# Side-chain changes in an antibody Fv against a Bacteroidota anti-sigma factor

The surface covered by the starting antibody lay near the N terminus of a Bacteroidota anti-sigma factor, across two helices and their connecting loop. It mixed hydrophobic side chains with charged ones. All structures and outcomes here were computed rather than measured, and real binding may differ.

Target: MKEDYIYIIEEYLNNNLSSNERTKVEQLLKTDKDFSNKLYLTKDLNEKLSNRKTREFYLNLKKMSQT

Starting Fv: VH: EVQLVESGGGLVQPGGSLRLSCAASGFTINNYWIHWVRQAPGKGLEWIGEIIPSDDEINVHEKFKDRFTISVDKAKNSAYLQMNSLRAEDTAVYYCTRGLKRPLRRGAMDVWGQGTLVTVSS VL: DIQLTQSPSSLSASVGDRVTITCRASESVERGVIDLLQWYQQKPGKAPKLLIYAADHLQSGVPSRFSGSGSGTDFTLTISSLQPEDFATYYCQQSYSGITFGQGTKLEIK

Backbone model:
């Protein structure tokens, strides 16, 4: 069950779930606090990692153009 | 091109043994499930078992556990089905198939070989 | 083992028809939010071909006239407009607990 949560969260956040599966996830968000907490934690971590990589990429591009 | 090719089928007497081979090309079998599925003439599909080499996990249906063994040779990129104590009811086309490791696709067999015919007859 | 019962066992249909085939499992095949149920097409003398995985996910390269639906124990394969190449035998298959196949549904030209 917990292992299924991690996998399901990743597939949901990556838009790999069908419409029916997404509906089930959204119902779980309303009824399962542990699932809800894990999903929002994963989303927040992914957004912070993405923003850091984007920032680092931009800074690297700027550095290359000054040479 | 991703491909599976079975070989080793043929005519065998009751009580005999036969080893089927499943050669993979276009992908490395290490991180994929390889299944064996059979189909008796005019009948439906019957799952025999599976192996995933990366995890050294083998599952064989209880019906076949005492007579059939599944193995892999990673160096040859091949899987095998050893069949012992064969009976007339084992007469079938034997397929090997590929399944992805991902849970969303668990048990979905996206690549099939052409099949190899095993005939068990006196 | 989870038994899968397909209905009908055979049917006749014309090109252009909407066709539905059902699969009923003896127990739920849902794990988490995913229904571990597949659909295959098999033509005479050929290996089966995967059409649908996880109940309603269309396999790459499969025409969009094929669709799957259902959850838990009751599943449907739909062909929205039957083509000449769709006359075949169709199997459902579960992977929730071991692997089992339905008995098949033969789709014939009317």
């Amino acid at each position: 069950m917990k292992e299924d949560y991690i996998y399901i969260i990743e597939e949901y956040l990556n838009n790999n779930l069908s419409s029916n599966e997404r509906t089930k996830v959204e119902q779980l968000l309303k009824t399962d606090k542990d699932f809800s907490n894990k999903l929002y934690l994963t989303k927040d971590l992914n957004e912070k990692l993405s923003n850091r990589k984007t920032r680092e990429f931009y800074l690297n591009l700027k550095k290359m153009s000054q040479t | 091109e991703v491909q599976l090719v079975e070989s080793g089928g043929g005519l065998v007497q009751p009580g005999g043994s036969l080893r089927l081979s499943c050669a993979a090309s276009g992908f490395t079998i290490n991180n994929y499930w390889i299944h064996w599925v059979r189909q008796a003439p005019g009948k439906g599909l019957e799952w025999i078992g599976e192996i995933i080499p990366s995890d050294d996990e083998i599952n064989v249906h209880e019906k076949f556990k005492d007579r059939f063994t599944i193995s892999v040779d990673k160096a040859k990129n091949s899987a095998y089905l050893q069949m012992n104590s064969l009976r007339a009811e084992d007469t079938a086309v034997y397929y090997c198939t590929r399944g992805l490791k991902r849970p969303l696709r668990r048990g979905a067999m996206d690549v099939w070989g052409q099949g190899t015919l095993v005939t068990v007859s006196s | 083992d989870i038994q899968l019962t397909q209905s009908p066992s055979s049917l006749s249909a014309s090109v252009g028809d909407r066709v539905t085939i059902t699969c009923r499992a003896s127990e739920s095949v849902e794990r988490g939010v995913i229904d571990l149920l597949q659909w295959y097409q098999q033509k005479p003398g050929k290996a089966p071909k995967l059409l649908i995985y996880a109940a309603d996910h269309l396999q790459s390269g499969v025409p969009s006239r094929f669709s799957g639906s259902g959850s838990g124990t009751d599943f449907t394969l739909t062909i929205s407009s039957l083509q000449p190449e769709d006359f075949a035998t169709y199997y459902c298959q579960q992977s929730y607990s071991g692997i089992t196949f339905g008995q098949g549904t033969k789709l014939e030209i009317k």

HC and LC denote the antibody's heavy and light chains, each numbered sequentially. CDR-H3 lay against target Y7 and E11, CDR-L1 reached Y7, I8, K24 and V25, and CDR-L2 met L17, S18 and E21. Each variant was built on, and compared with, the best design so far, called the parent sequence.

## HC L104->F, LC E30->L and LC D35->N

HC L104, in CDR-H3, packed against target Y7 and hydrogen-bonded to it through the backbone. LC E30 and D35, in CDR-L1, formed salt bridges with target K24. The variant was predicted to bind far less avidly than the parent sequence. It could not be placed reliably on the target. Removing the negative charge around K24 was a plausible cause, although the bulkier phenylalanine may have contributed.

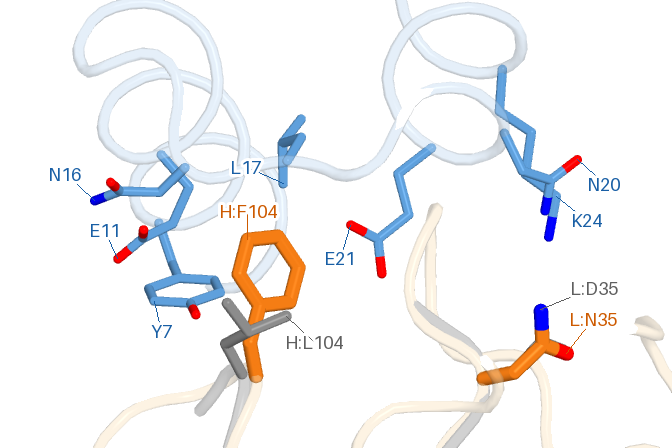
HC L104->F and LC D35->N near target Y7, E11 and K24, with old side chains gray, new ones orange and target residues blue. Here and below, any dashes link polar atoms that lie close in one sampled model; the text goes by what most predictions agree on, which may be fewer bonds.

## HC L104->Y, LC I34->V and LC D56->H

HC L104 and LC I34 both rested on target Y7. LC D56, in CDR-L2, hydrogen-bonded to target S18 but sat near the like-charged E21. Bearing these changes, the antibody was expected to bind less strongly. The tyrosine packed on target D4 and I8, the valine on E21, and the histidine on S18 and N20, keeping the S18 hydrogen bond. New salt bridges from HC R105 to target E11 and E21 apparently did not repay the lost contacts with Y7.

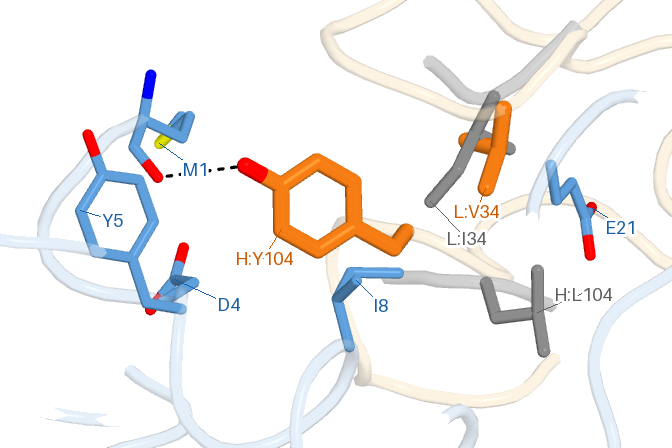
HC L104->Y and LC I34->V near target D4, I8 and E21.

## LC E30->R and LC A54->I

LC E30 paired with target K24, while LC A54, in CDR-L2, only grazed target E21. Together the changes greatly weakened predicted binding, and no dependable pose emerged. Arginine would be expected to repel K24, though crowding by the isoleucine could not be excluded.

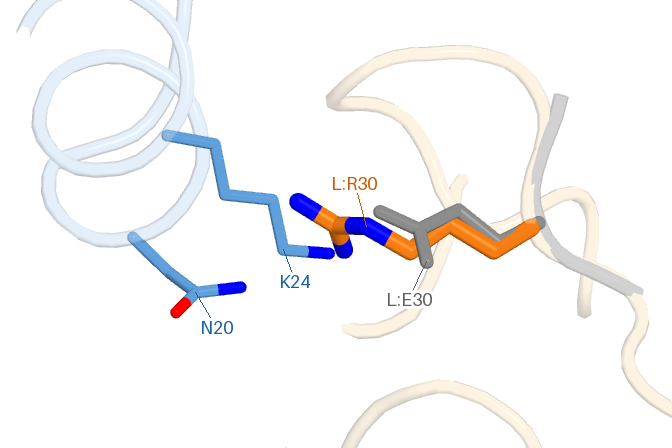
LC E30->R near target N20 and K24.

## HC W33->Y

HC W33, in CDR-H1, had no lasting contact with the target. The change likely made the antibody neither a tighter nor a looser binder. Tyrosine also stayed clear of the target, consistent with a position outside the interface, and the parent sequence was retained.

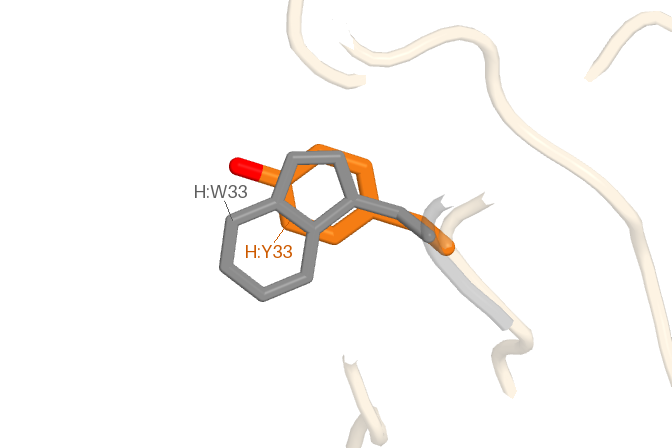
HC W33->Y, with no target residue close enough to draw.

## HC R102->K, HC L104->N and LC V33->P

HC R102 formed a salt bridge with target E11, HC L104 lay on Y7, and LC V33 nestled among I8, K24 and V25. The combination reduced predicted affinity. Proline preserved the valine's contacts, but lysine lost the salt bridge and asparagine merely brushed Y7 and E11. The cost therefore probably arose in CDR-H3, where lysine offered less reach than arginine and asparagine less nonpolar surface than leucine.

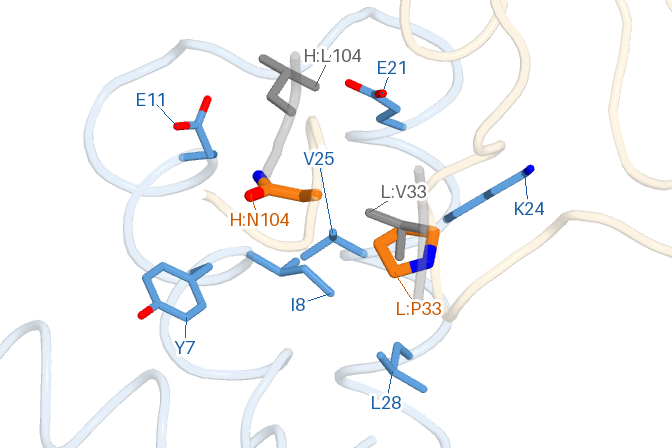
LC V33->P and HC L104->N near target Y7, I8, E11, K24 and V25.

## LC V33->A and LC D56->P

LC V33 packed against target I8, K24 and V25, and LC D56 hydrogen-bonded to S18. Against the parent sequence, this variant lost heavily on predicted affinity. Its binding position was uncertain. Alanine may have left a hydrophobic gap, while proline could not supply the side-chain hydrogen bond and may have distorted CDR-L2.

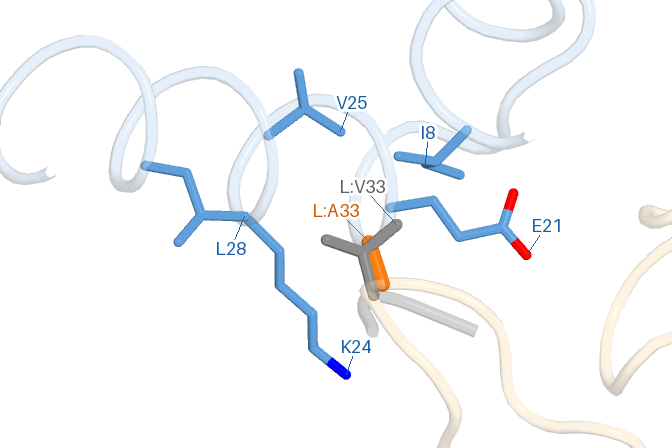
LC V33->A near target I8, K24, V25 and L28.

## LC D56->S and LC H57->F

Beside LC D56 and its bond to target S18, LC H57 packed on L17, S18 and E21 and hydrogen-bonded to E21. The variant was expected to bind much less avidly, and it found no convincing pose. Phenylalanine kept a ring but lacked histidine's hydrogen-bonding nitrogens. Any relief of charge repulsion by serine seemed insufficient to compensate.

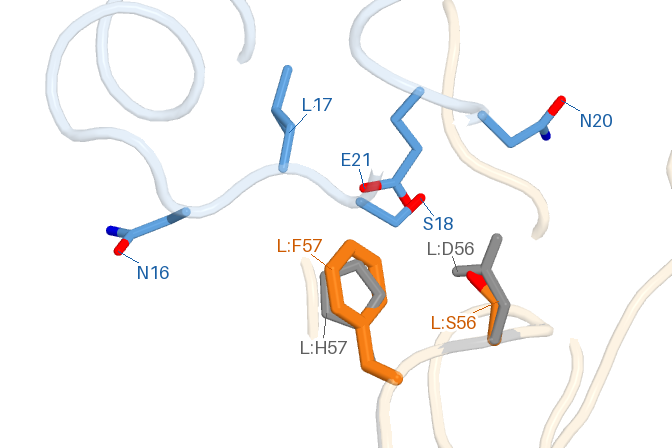
LC H57->F and LC D56->S near target L17, S18 and E21.

## LC E30->Q

This change removed the charge that paired LC E30 with target K24 while preserving side-chain size. Bearing it, the antibody was predicted to bind less strongly. Glutamine scarcely reached K24, and the salt bridge from HC R102 to target E11 also disappeared. As a single change, it suggested that the charge itself mattered.

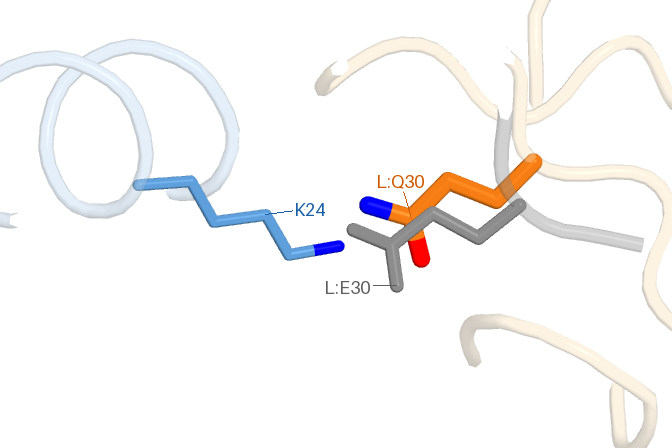
LC E30->Q beside target K24.

## HC P103->S

HC P103, in CDR-H3, packed against target Y7. Serine left predicted binding about unchanged, although it made no persistent target contact. The proline's contact had apparently contributed little, and the parent sequence was kept.

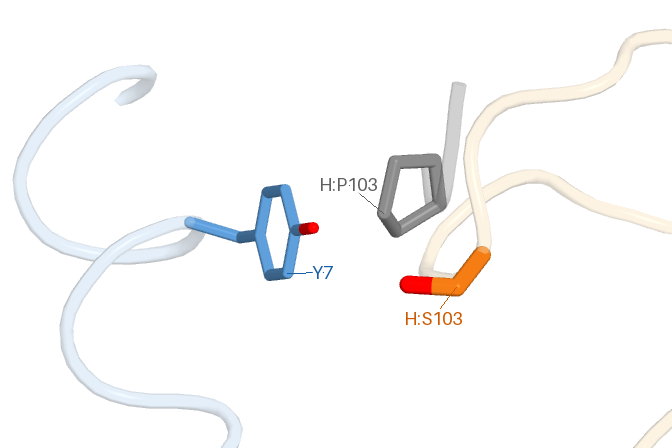
HC P103->S beside target Y7.

## HC L104->Y and LC E30->D

These changes enlarged a residue lying on target Y7 and shortened one paired with target K24. They likely made the antibody a looser binder. Tyrosine packed on target D4, Y7 and I8 without the backbone hydrogen bond, and aspartate hardly touched K24. HC R105 gained salt bridges to target E11 and E21, as did LC R31 to D4, but HC R102 lost E11 and LC V33 lost K24. Aspartate may have been too short, though the tyrosine could also explain the rearrangement.

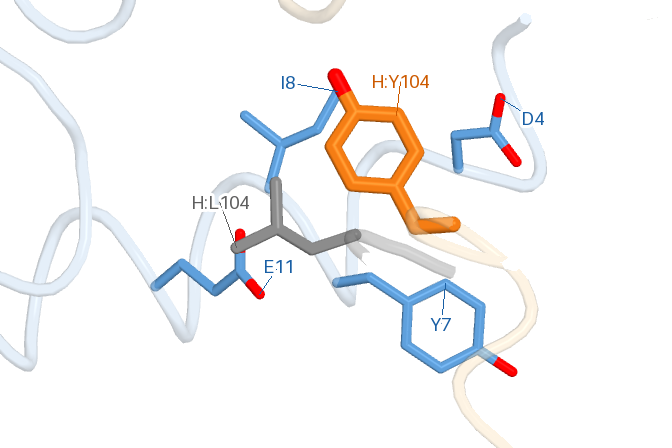
HC L104->Y near target D4, Y7, I8 and E11.

## LC G32->V

LC G32, in CDR-L1, made only glancing contact with target I8. The change enhanced predicted affinity, and this variant became the parent sequence. Valine packed against target Y5 and I8, and neighboring LC R31 gained a salt bridge to D4. The branched side chain probably covered hydrophobic surface that glycine had left exposed, and may also have steadied the loop.

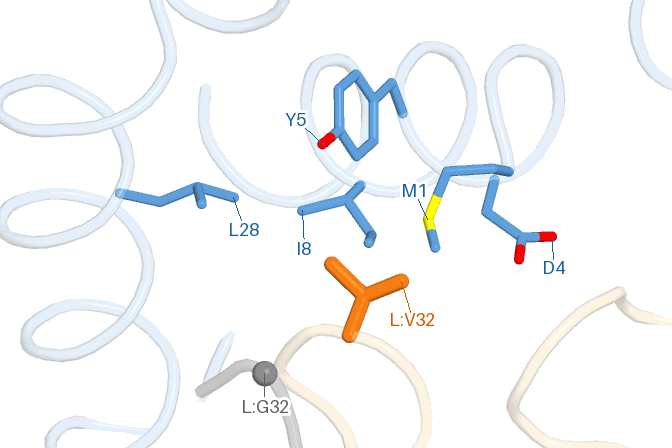
LC G32->V near target D4, Y5 and I8.

## HC L100->A and HC P103->I

Within CDR-H3, HC L100 had no regular target contact, whereas HC P103 lay against target Y7. Against the parent sequence, the variant won on predicted affinity, and both changes were carried forward. Isoleucine spread across target D4, Y7 and I8, while alanine remained out of contact. LC Y96 gained packing on target M1, and LC V33 lost it on I8. Broader packing by isoleucine was a reasonable explanation, but an indirect effect of alanine remained possible.

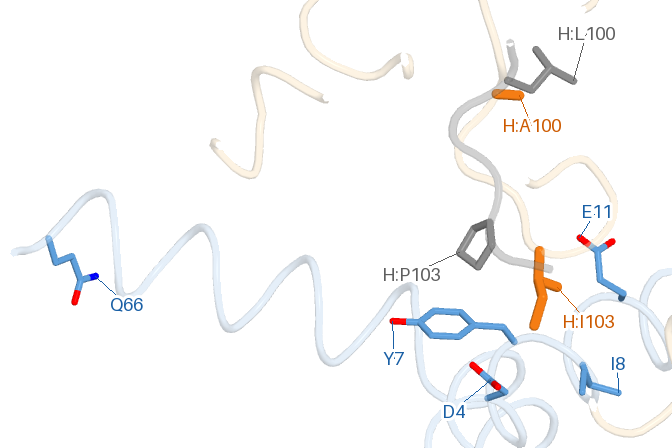
HC P103->I and HC L100->A, with target D4, Y7, I8 and E11.

## HC I52->D, LC L36->Y and LC Y96->R

Neither HC I52 in CDR-H2 nor LC L36 in CDR-L1 consistently touched the target. LC Y96, in CDR-L3, packed on target M1. The variant was predicted to bind more avidly and became the parent sequence. The new aspartate and tyrosine made no steady target contact, and the arginine only skimmed M1, so their own contacts did not explain the gain.

Elsewhere, HC R106 formed a salt bridge with target D4, LC R31 formed one with E3, and HC I103 exchanged I8 for E11. The benefit may have come from repositioned loops, but no single change could be credited.

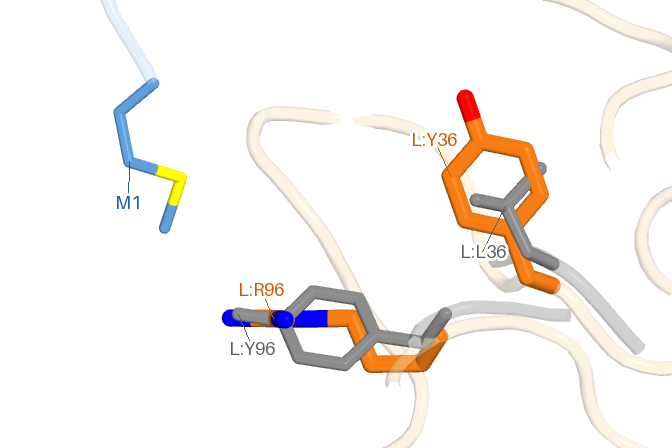
LC Y96->R and LC L36->Y, with target M1.

## HC L104->V and HC R106->T

In this parent sequence, HC L104 packed on target E11, N16 and L17, and HC R106 paired with D4. Bearing both changes, the antibody was expected to bind far less strongly. Valine barely reached target Y7 and E11, and threonine made no stable contact. HC I103 also lost target E11, and LC R31 lost E3. Shorter side chains and the missing positive charge probably loosened the hold on the first helix.

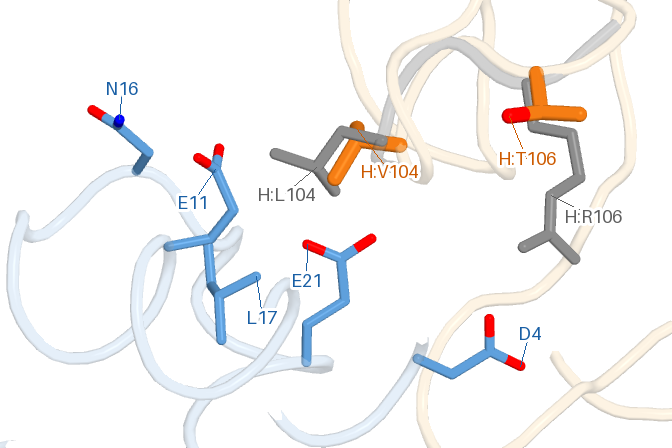
HC L104->V and HC R106->T near target D4, E11, N16 and L17.

## HC L104->F

Here phenylalanine alone replaced the leucine lying against target E11, N16 and L17. It sharply weakened predicted binding. The ring packed on target I8, E11, L17 and E21, but HC I103 lost E11, and LC R31 lost M1 and E3. The larger, flat side chain seemed to fit only by displacing other contacts.

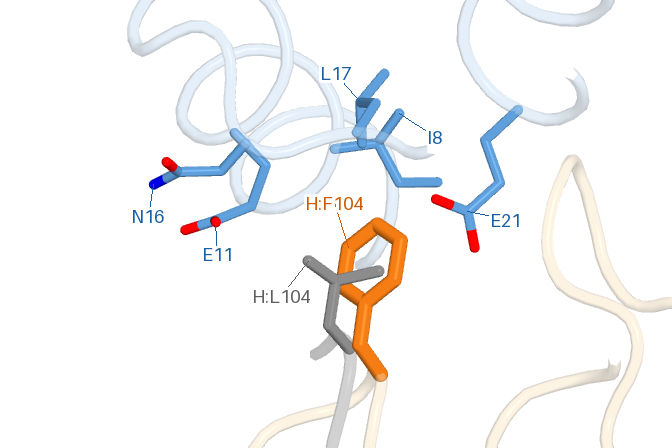
HC L104->F near target I8, E11, L17 and E21.

## HC L104->Y

Tyrosine brought a ring and a hydroxyl to the leucine's site against target E11, N16 and L17. The change likely made the antibody a much looser binder, and no reliable pose was obtained. Together with phenylalanine, it suggested that this site accommodated aromatic rings poorly.

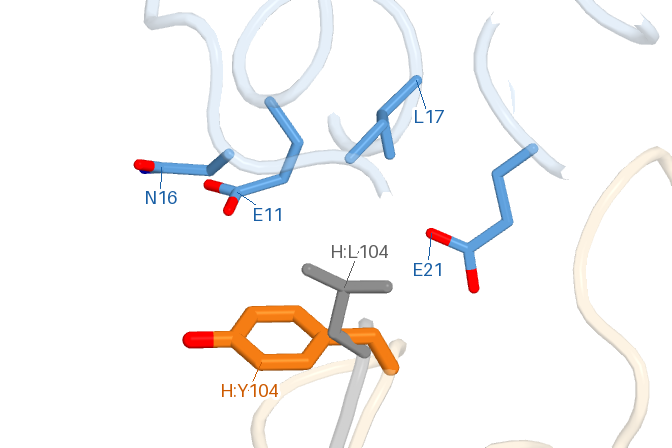
HC L104->Y near target E11, N16, L17 and E21.

## The resulting design

The best design carried HC I52->D, L100->A and P103->I with LC G32->V, L36->Y and Y96->R. It was predicted to bind far better than the starting Fv, with a confidently modelled interface.

Final Fv: VH: EVQLVESGGGLVQPGGSLRLSCAASGFTINNYWIHWVRQAPGKGLEWIGEIDPSDDEINVHEKFKDRFTISVDKAKNSAYLQMNSLRAEDTAVYYCTRGAKRILRRGAMDVWGQGTLVTVSS VL: DIQLTQSPSSLSASVGDRVTITCRASESVERVVIDYLQWYQQKPGKAPKLLIYAADHLQSGVPSRFSGSGSGTDFTLTISSLQPEDFATYYCQQSRSGITFGQGTKLEIK

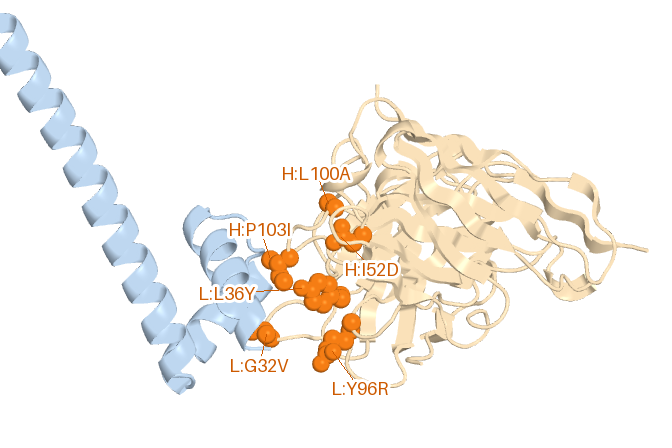
The final complex, with the target pale blue, the antibody pale orange and side chains that differ from the start as orange spheres.

## What the target asks of a binder

The predictions favored complementary charge at both ends of the site. HC R102, HC R106 and LC R31 supplied arginines to target E3, D4 and E11. LC E30 and D35 supplied carboxylates to target K24, helped by a hydrogen bond from framework residue LC S71.

Between these charges, branched aliphatic side chains were favored: LC V32 on target M1, Y5 and I8, LC V33 on I8, K24 and V25, HC I103 on D4, Y7 and E11, and HC L104 on E11, N16 and L17. Polar LC D56 and H57 provided hydrogen bonds to target S18 and E21.

Single changes argued most directly against aromatic rings at HC 104 and against neutralizing LC E30. Combined changes suggested, less certainly, that a designer should also avoid shortening HC L104, LC E30 or LC V33, placing positive charge beside target K24, replacing the CDR-H3 arginines at HC 102 and 106, or stripping the hydrogen-bonding groups from CDR-L2.